Substitutions in a minibinder against a Streptomyces DUF5753 protein

The target was a DUF5753 domain-containing protein from Streptomyces. Its site combined a hydrophobic patch, a strand available for backbone pairing, and several flanking arginines.

Target sequence: MTGNGFDLLAARVWPRSPQGTPSIQIYAPTLIPGPLQVYGYREAVHAYPLACECGHDESERPKGIPVTIVLEESALRHQVGGNDVMAAQLSHVLGFFAAESGISVAVIPLHAARTTRQLPREPFVIINSREVLLPIAPVPVLLRDHDYVSRYSRTFDHLHQVAITGATAYEYVARLLPPSTPDPLDDALEGKDLTCAVTA

Starting binder, 87 residues: SLEDFRQYVKNEIAILEVLLLMFYEPKVRKGIKEVIAEAKAKLAEIEKKIEEGEISEEEIDKLAEEVNDVFDGLIYNNGIFVVVDNN

This is the structural model for those sequences.
Amino acid sequence: MTGNGFDLLAARVWPRSPQGTPSIQIYAPTLIPGPLQVYGYREAVHAYPLACECGHDESERPKGIPVTIVLEESALRHQVGGNDVMAAQLSHVLGFFAAESGISVAVIPLHAARTTRQLPREPFVIINSREVLLPIAPVPVLLRDHDYVSRYSRTFDHLHQVAITGATAYEYVARLLPPSTPDPLDDALEGKDLTCAVTA
Amino acid sequence: SLEDFRQYVKNEIAILEVLLLMFYEPKVRKGIKEVIAEAKAKLAEIEKKIEEGEISEEEIDKLAEEVNDVFDGLIYNNGIFVVVDNN
């Protein structure tokens, strides 16, 4: 082996100028992914003894990096932590359909008509359009092979094509909230005919 | 330019902060947190150099190598990932 081949491999991560626009794309078929998790959900998923470590106002939300998340409806329906946890978790997700937070959320309804290329798949994360993380325990896999990255990128695009966004997604997800949430507002003196008002 | 490197380091830190939210295992989280801390220290060094106003291309290249070493340490040296490279 010559140092030339080894040097090229070592330098491939850092060209002398910045590489393209940073981005993260997440496909979440079975569980709500970390960037969208409230503390109670995160604790329930892993029995994670972290109340004191993570802080509830926690971890800084990613800033300056576009994050696109495609959720299967299944991830929103799996009951994690009981009704109260799921109600808080789904309410938190609703905030991403109207807000301009740098996180874009799309949802694939269970009833969506799908081609073979849009069937549910394993979870994956595409980083900077150049790496794919397979978040599997106990040892996650990082794919840097351009053919694998291209295949996952096309898969993500195909899945995103059947997903809903914006107000449509908001209304869809709001209907998944547990049915008997005694909203403090409802109990106080809920005389309004408004169901939780959906804003853009 | 050195401004471009500043922005690159900020972007990589932001990516690591998203990745930190994706993992629960204490070993993995500790590794990511350590790299974030080192990268933030390098960012502060870059920002100081920008404020000083004069830096050679050799110094820029050296800083770039140091930044790459910080990020590569997470990927290749900690045993946290199985890495599949191409070709």

The binder's first helix lay across target I24, I26, P35, I65 and I127, while its short strand, residues 82 to 84, paired with target P140, L142 and R144. All structures and outcomes came from comparing computed models, and none was measured. Each design was made from the best one so far, called the parent.

1. With I15V, V18R and N87H on the binder, predicted affinity fell far below the parent's. In the parent's first helix, I15 had contacted target I24 and I127, and V18 had contacted target I24 and P62; terminal N87 had no steady partner. The variant could not be placed reliably. Shrinking one hydrophobic side chain and charging its neighbour plausibly spoiled the fit to the patch.

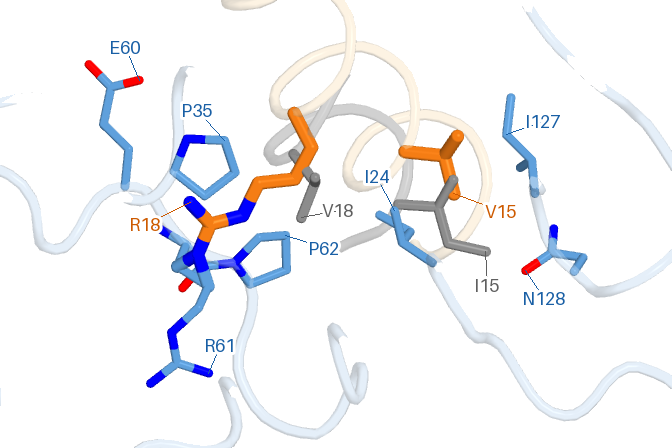
Binder V18R and I15V near target I24, P62 and I127, with old side chains gray, new ones orange and target residues blue. In every panel, a dashed line is a polar contact in that particular model; a bond that most other predictions lack is treated as absent in the text.

2. For the A14L, M22G and I80E variant, the computed verdict was a greatly impaired binder. Binder A14 had rested on target I65, M22 on target I26, P33 and P35, and loop residue I80 had grazed target V139 and P140. The new binding geometry was uncertain. Glycine removes methionine's packing and tends to destabilize helices, a likely cause, though the other substitutions may have contributed.

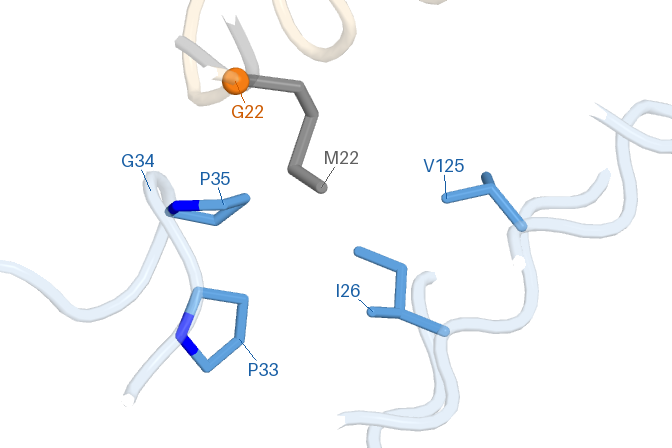
Binder M22G, overlaid on the parent's pose, near target I26, P33 and P35.

3. Swapping in Y8F, V18I and V82K gave a stronger predicted binder. In the first helix, Y8 had only brushed target W14, whereas F8 settled against target V13 and W14. Binder I18 kept valine's contacts with target I24 and P62 and added I65. Binder K82 gave up packing with target V139 but preserved the strand pairing. Fuller hydrophobic contact along the helix may explain the gain. This design became the parent.

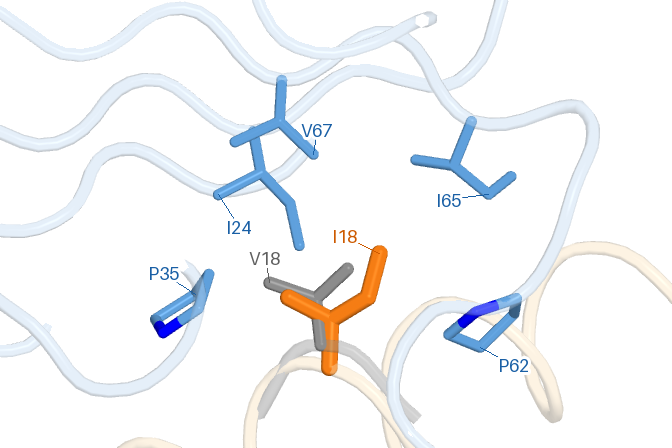
Binder V18I near target I24, P62 and I65.

4. By the model's reckoning, the I18L, D72V and F81V variant bound far more weakly than the parent. The pose moved, and binder L18 met target I24 and P35, leaving P62 and I65. Binder loop residue F81 had spanned target L133, P140 and L142, but valine reached only L142. In the binder's third helix, V72 merely grazed target V13. Side-chain shape at 18 and reach at 81 appeared to matter beyond hydrophobicity alone.

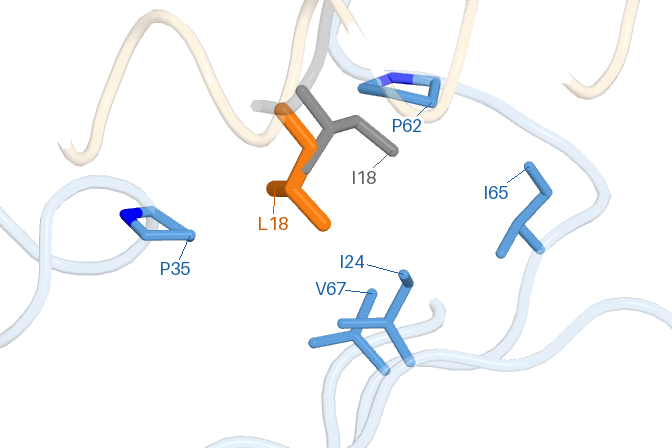
Binder I18L near target I24, P35, P62 and I65.

5. With F8V, D61N and A64E, predicted affinity roughly matched the parent's. Binder position 8 moved from target V13 and W14 to S17 and P18. Two previously unengaged third-helix positions reached target R16, N61 by a hydrogen bond and E64 by a salt bridge, while binder N11 and I15 lost target I65. Gains and losses may have cancelled, and the parent was kept.

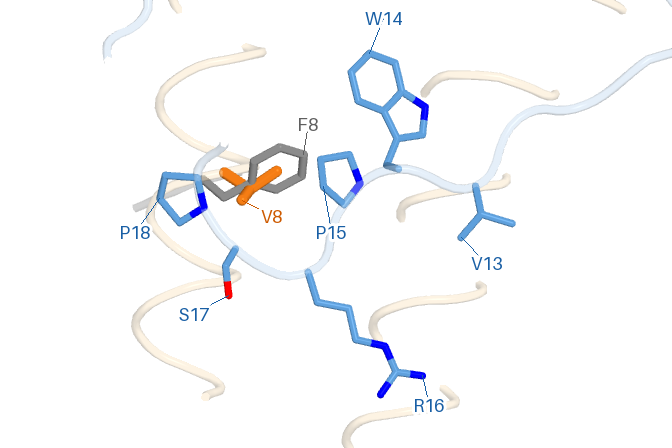
Binder F8V near target V13, W14, S17 and P18.

6. The F23L, I80P and D85E variant was computed to be an improved binder. In the loop after the first helix, L23 retained phenylalanine's contacts with target L133 and P140 and added P135. Binder D85 had only skimmed target R144, whereas the longer glutamate formed a salt bridge with it. Binder P80 remained marginal to the interface, though it may have stiffened its loop. Elsewhere, binder E12 paired with target R16 and binder E25 met target A137, while binder I18 lost target P62. All three substitutions were carried forward into the new parent.

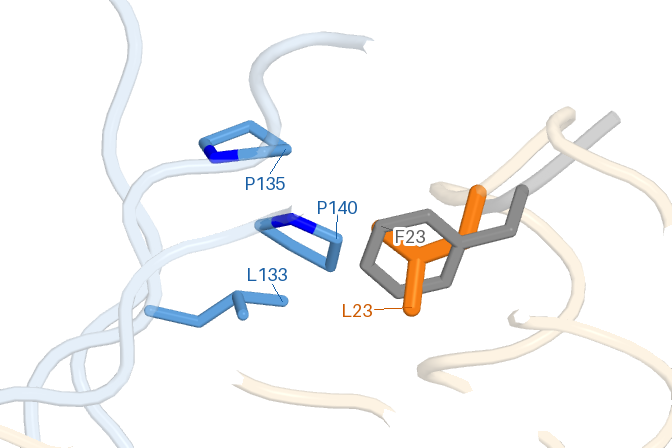
Binder F23L near target L133, P135 and P140.

7. Introducing L19I, E25Q and I60F left modelled binding about level with the parent's. Binder position 19 still contacted target I127. In the binder's loop, Q25 exchanged packing against target A137 and P138 for a hydrogen bond to the I136 backbone, and third-helix F60 newly reached target F6. Lost contacts of binder E12, I15 and L23 perhaps offset these additions. The parent stayed.

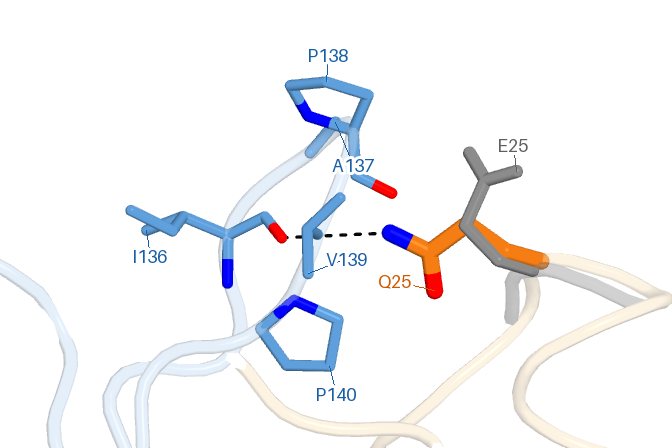
Binder E25Q near target I136, A137 and P138.

8. The model rated the I15R, K40A and N87H variant a far weaker binder than the parent. Binder I15 had lain against target I24, I65 and I127; arginine kept only I127, although it formed a salt bridge with target E131. Binder position 40 remained off the interface and 87 at its edge. The new charge pair probably could not repay the lost hydrophobic packing.

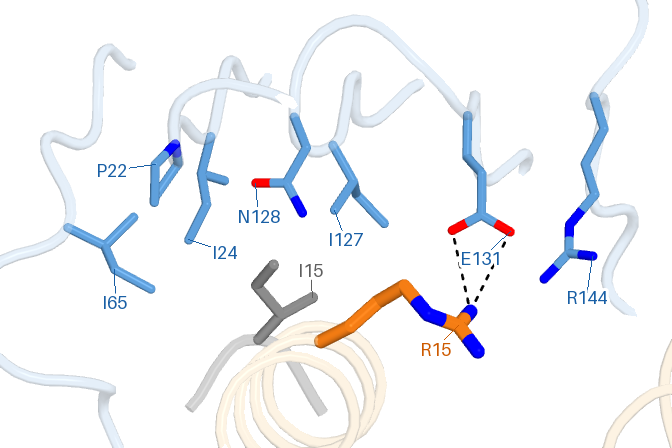
Binder I15R near target I24, I65, I127 and E131.

9. With I18M, L19F and L21F in the first helix, predicted affinity dropped sharply. Binder M18 traded target I65 for P35, and binder F19 added target L133 to I127. Binder F21 lost leucine's contacts with target P35 and R61 and its backbone hydrogen bond to R42, lying instead against G34, R42 and E60. The pose shifted, suggesting that the longer and bulkier side chains could not fit the original seat.

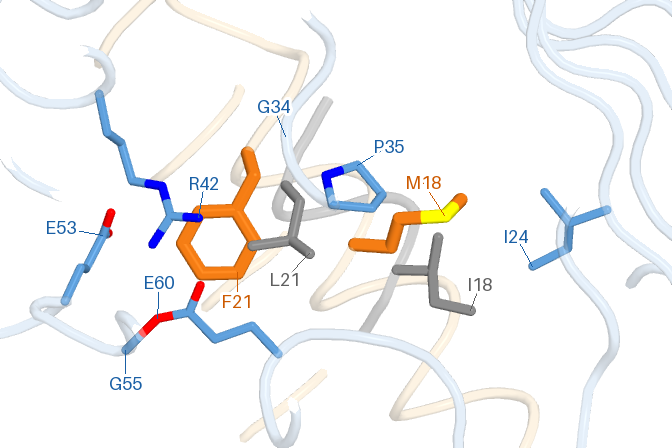
Binder L21F and I18M near target I24, G34, P35, R42 and E60.

10. For A14V, K82R and V83D, the predicted verdict was an impaired binder. Binder V14 contacted target P62 and I65 as alanine had. On the binder's strand, R82 kept its backbone pairing but lost target V141, and D83 replaced packing against target R144 with a salt bridge. Binder V84 also lost its backbone hydrogen bond to that arginine, so poorer strand pairing may have outweighed the charge attraction.

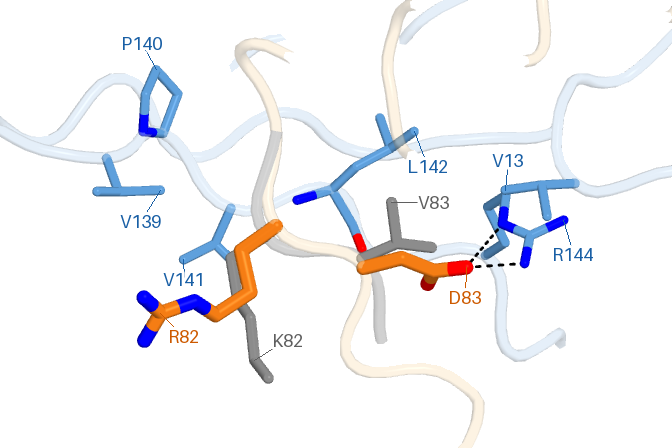
Binder K82R and V83D near target P140, V141, L142 and R144.

11. After F8L, N68W and N86H were swapped in, the binder was expected to bind much like the parent. Binder L8 lost phenylalanine's contact with target V13, while third-helix W68 lay against target R12 and V13 instead of L9 and V13. In the binder's tail, H86 turned a glancing contact into a hydrogen bond to the target R144 backbone. These outer positions seemed tolerant, and the parent was retained.

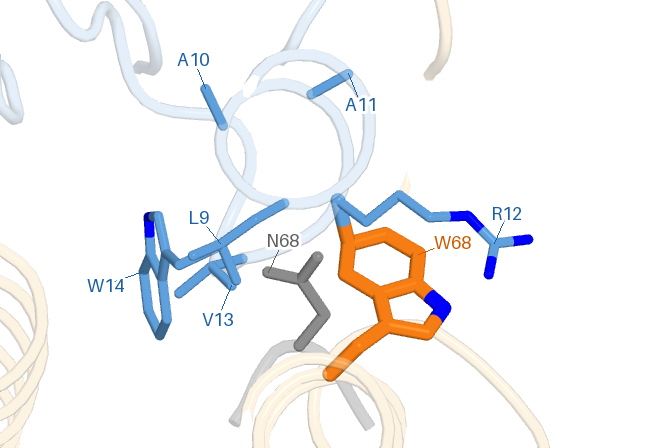
Binder N68W near target L9, R12 and V13.

12. According to the model, the M22F, E25V and K82A variant bound more weakly than the parent. Binder F22 kept target I26, P33 and P35 and added V125. Binder V25 kept target P138 but lost A137, and binder A82 lost target V141 while preserving its backbone pairing. The trimmed side chains or the rigid ring could have been responsible; the contacts did not settle which.

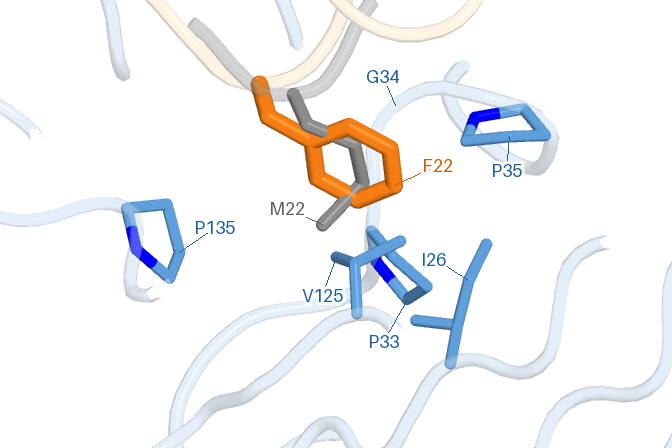
Binder M22F near target I26, P33, P35 and V125.

13. With D4V, E25L and V28M, computed affinity decreased greatly. Binder position 4 lost a faint contact with target W14. Binder L25 only brushed target P138, where glutamate had rested on A137 and P138, and second-helix M28 met target P140 as valine had. Nearby, binder L23 lost target L133 and P135. Disturbed packing of this loop was a possible cause, though it hardly explained so large a drop.

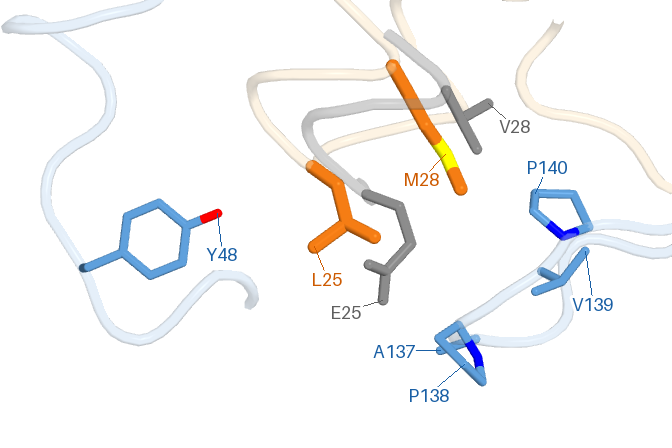
Binder E25L and V28M near target A137, P138 and P140.

14. The L23M, K82P and E85D variant was predicted to be an impaired binder. Binder M23 kept leucine's partners. Proline has no backbone NH to donate, and binder P82 lost the hydrogen bond with target P140 while keeping the link to L142. The shorter D85 no longer reached target R144, binder V84 lost its backbone bond there too, and the pose moved. A loosened strand was the likeliest explanation.

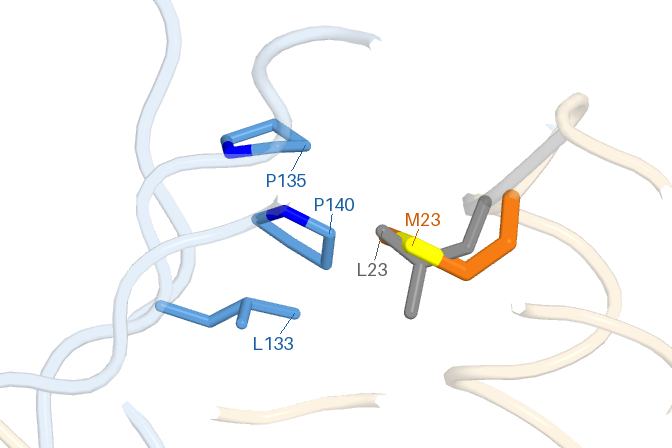
Binder L23M near target L133, P135 and P140.

15. Swapping in N11I, N68V and F81L produced a weaker binder in the prediction. First-helix I11 kept target P22 but lost I65, and binder V68 retained target L9 and V13. Binder L81 held only target P140, giving up L133 and L142, and binder V84 lost its backbone bond to target R144. As with valine in design 4, an aliphatic residue at 81 seemed unable to replace the ring.

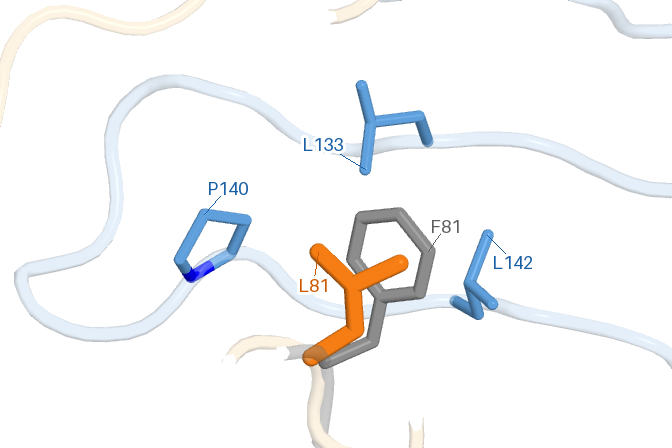
Binder F81L near target L133, P140 and L142.

16. By the model's estimate, the A64I, E65D and F81Y variant was about as good a binder as the parent. Binder Y81 preserved the contacts with target L133, P140 and L142, consistent with a preference for an aromatic ring. In the third helix, I64 reached target W14 and D65 formed a salt bridge with target R12, but binder E12 lost target R16 and binder I15 lost target I127. The parent was kept.

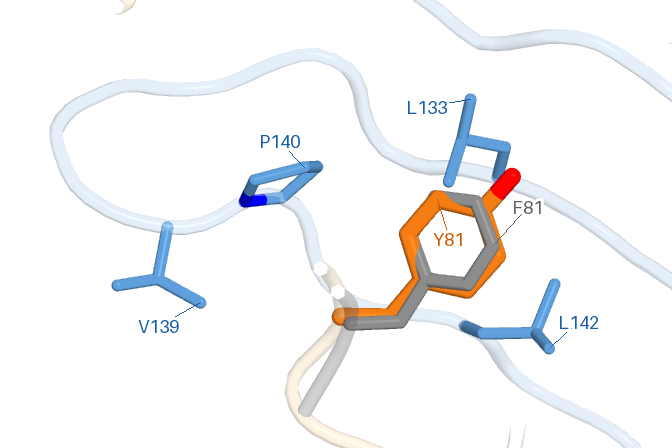
Binder F81Y near target L133, P140 and L142.

The best overall was design 6, carrying Y8F, V18I, F23L, I80P, V82K and D85E. It was predicted to bind far better than the starting binder, and its interface was modelled with confidence.

Final sequence: SLEDFRQFVKNEIAILEILLLMLYEPKVRKGIKEVIAEAKAKLAEIEKKIEEGEISEEEIDKLAEEVNDVFDGLIYNNGPFKVVENN

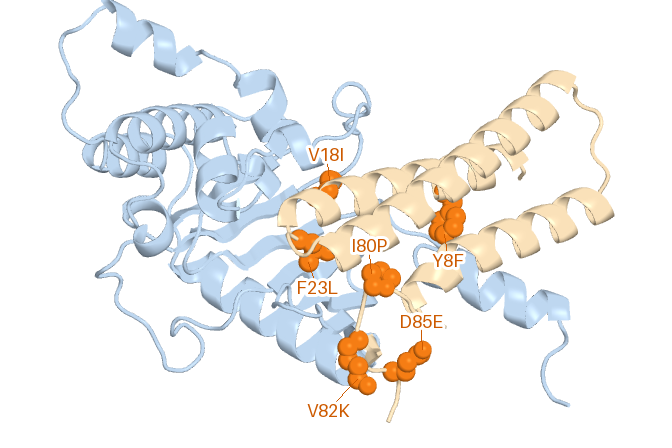
The final complex, with the target pale blue, the binder pale orange and side chains that differ from the start as orange spheres.

Because substitutions always came in groups, the preferences at single positions are inferences. The predictions favored a closely fitted hydrophobic face on the binder's first helix: isoleucines at 15 and 18 against target I24 and I65, leucine at 21 over target G34 and P35, and methionine at 22 against target I26, P33 and P35. Around target L133 and P140, they favored leucine at binder 23 and an aromatic ring at 81. They also favored an intact binder strand from 82 to 84, with lysine at 82 and valines at 83 and 84, followed by a glutamate at 85 long enough to reach target R144.

The disfavored designs put arginine into the hydrophobic face, shrank binder 15, 22 or 81, placed leucine or methionine at 18, added rings at 21 or 22, made 25 hydrophobic, or disrupted the strand's backbone bonds. Extra salt bridges from the third helix brought no clear predicted gain, and new ones elsewhere did not rescue designs that lost central packing or strand pairing.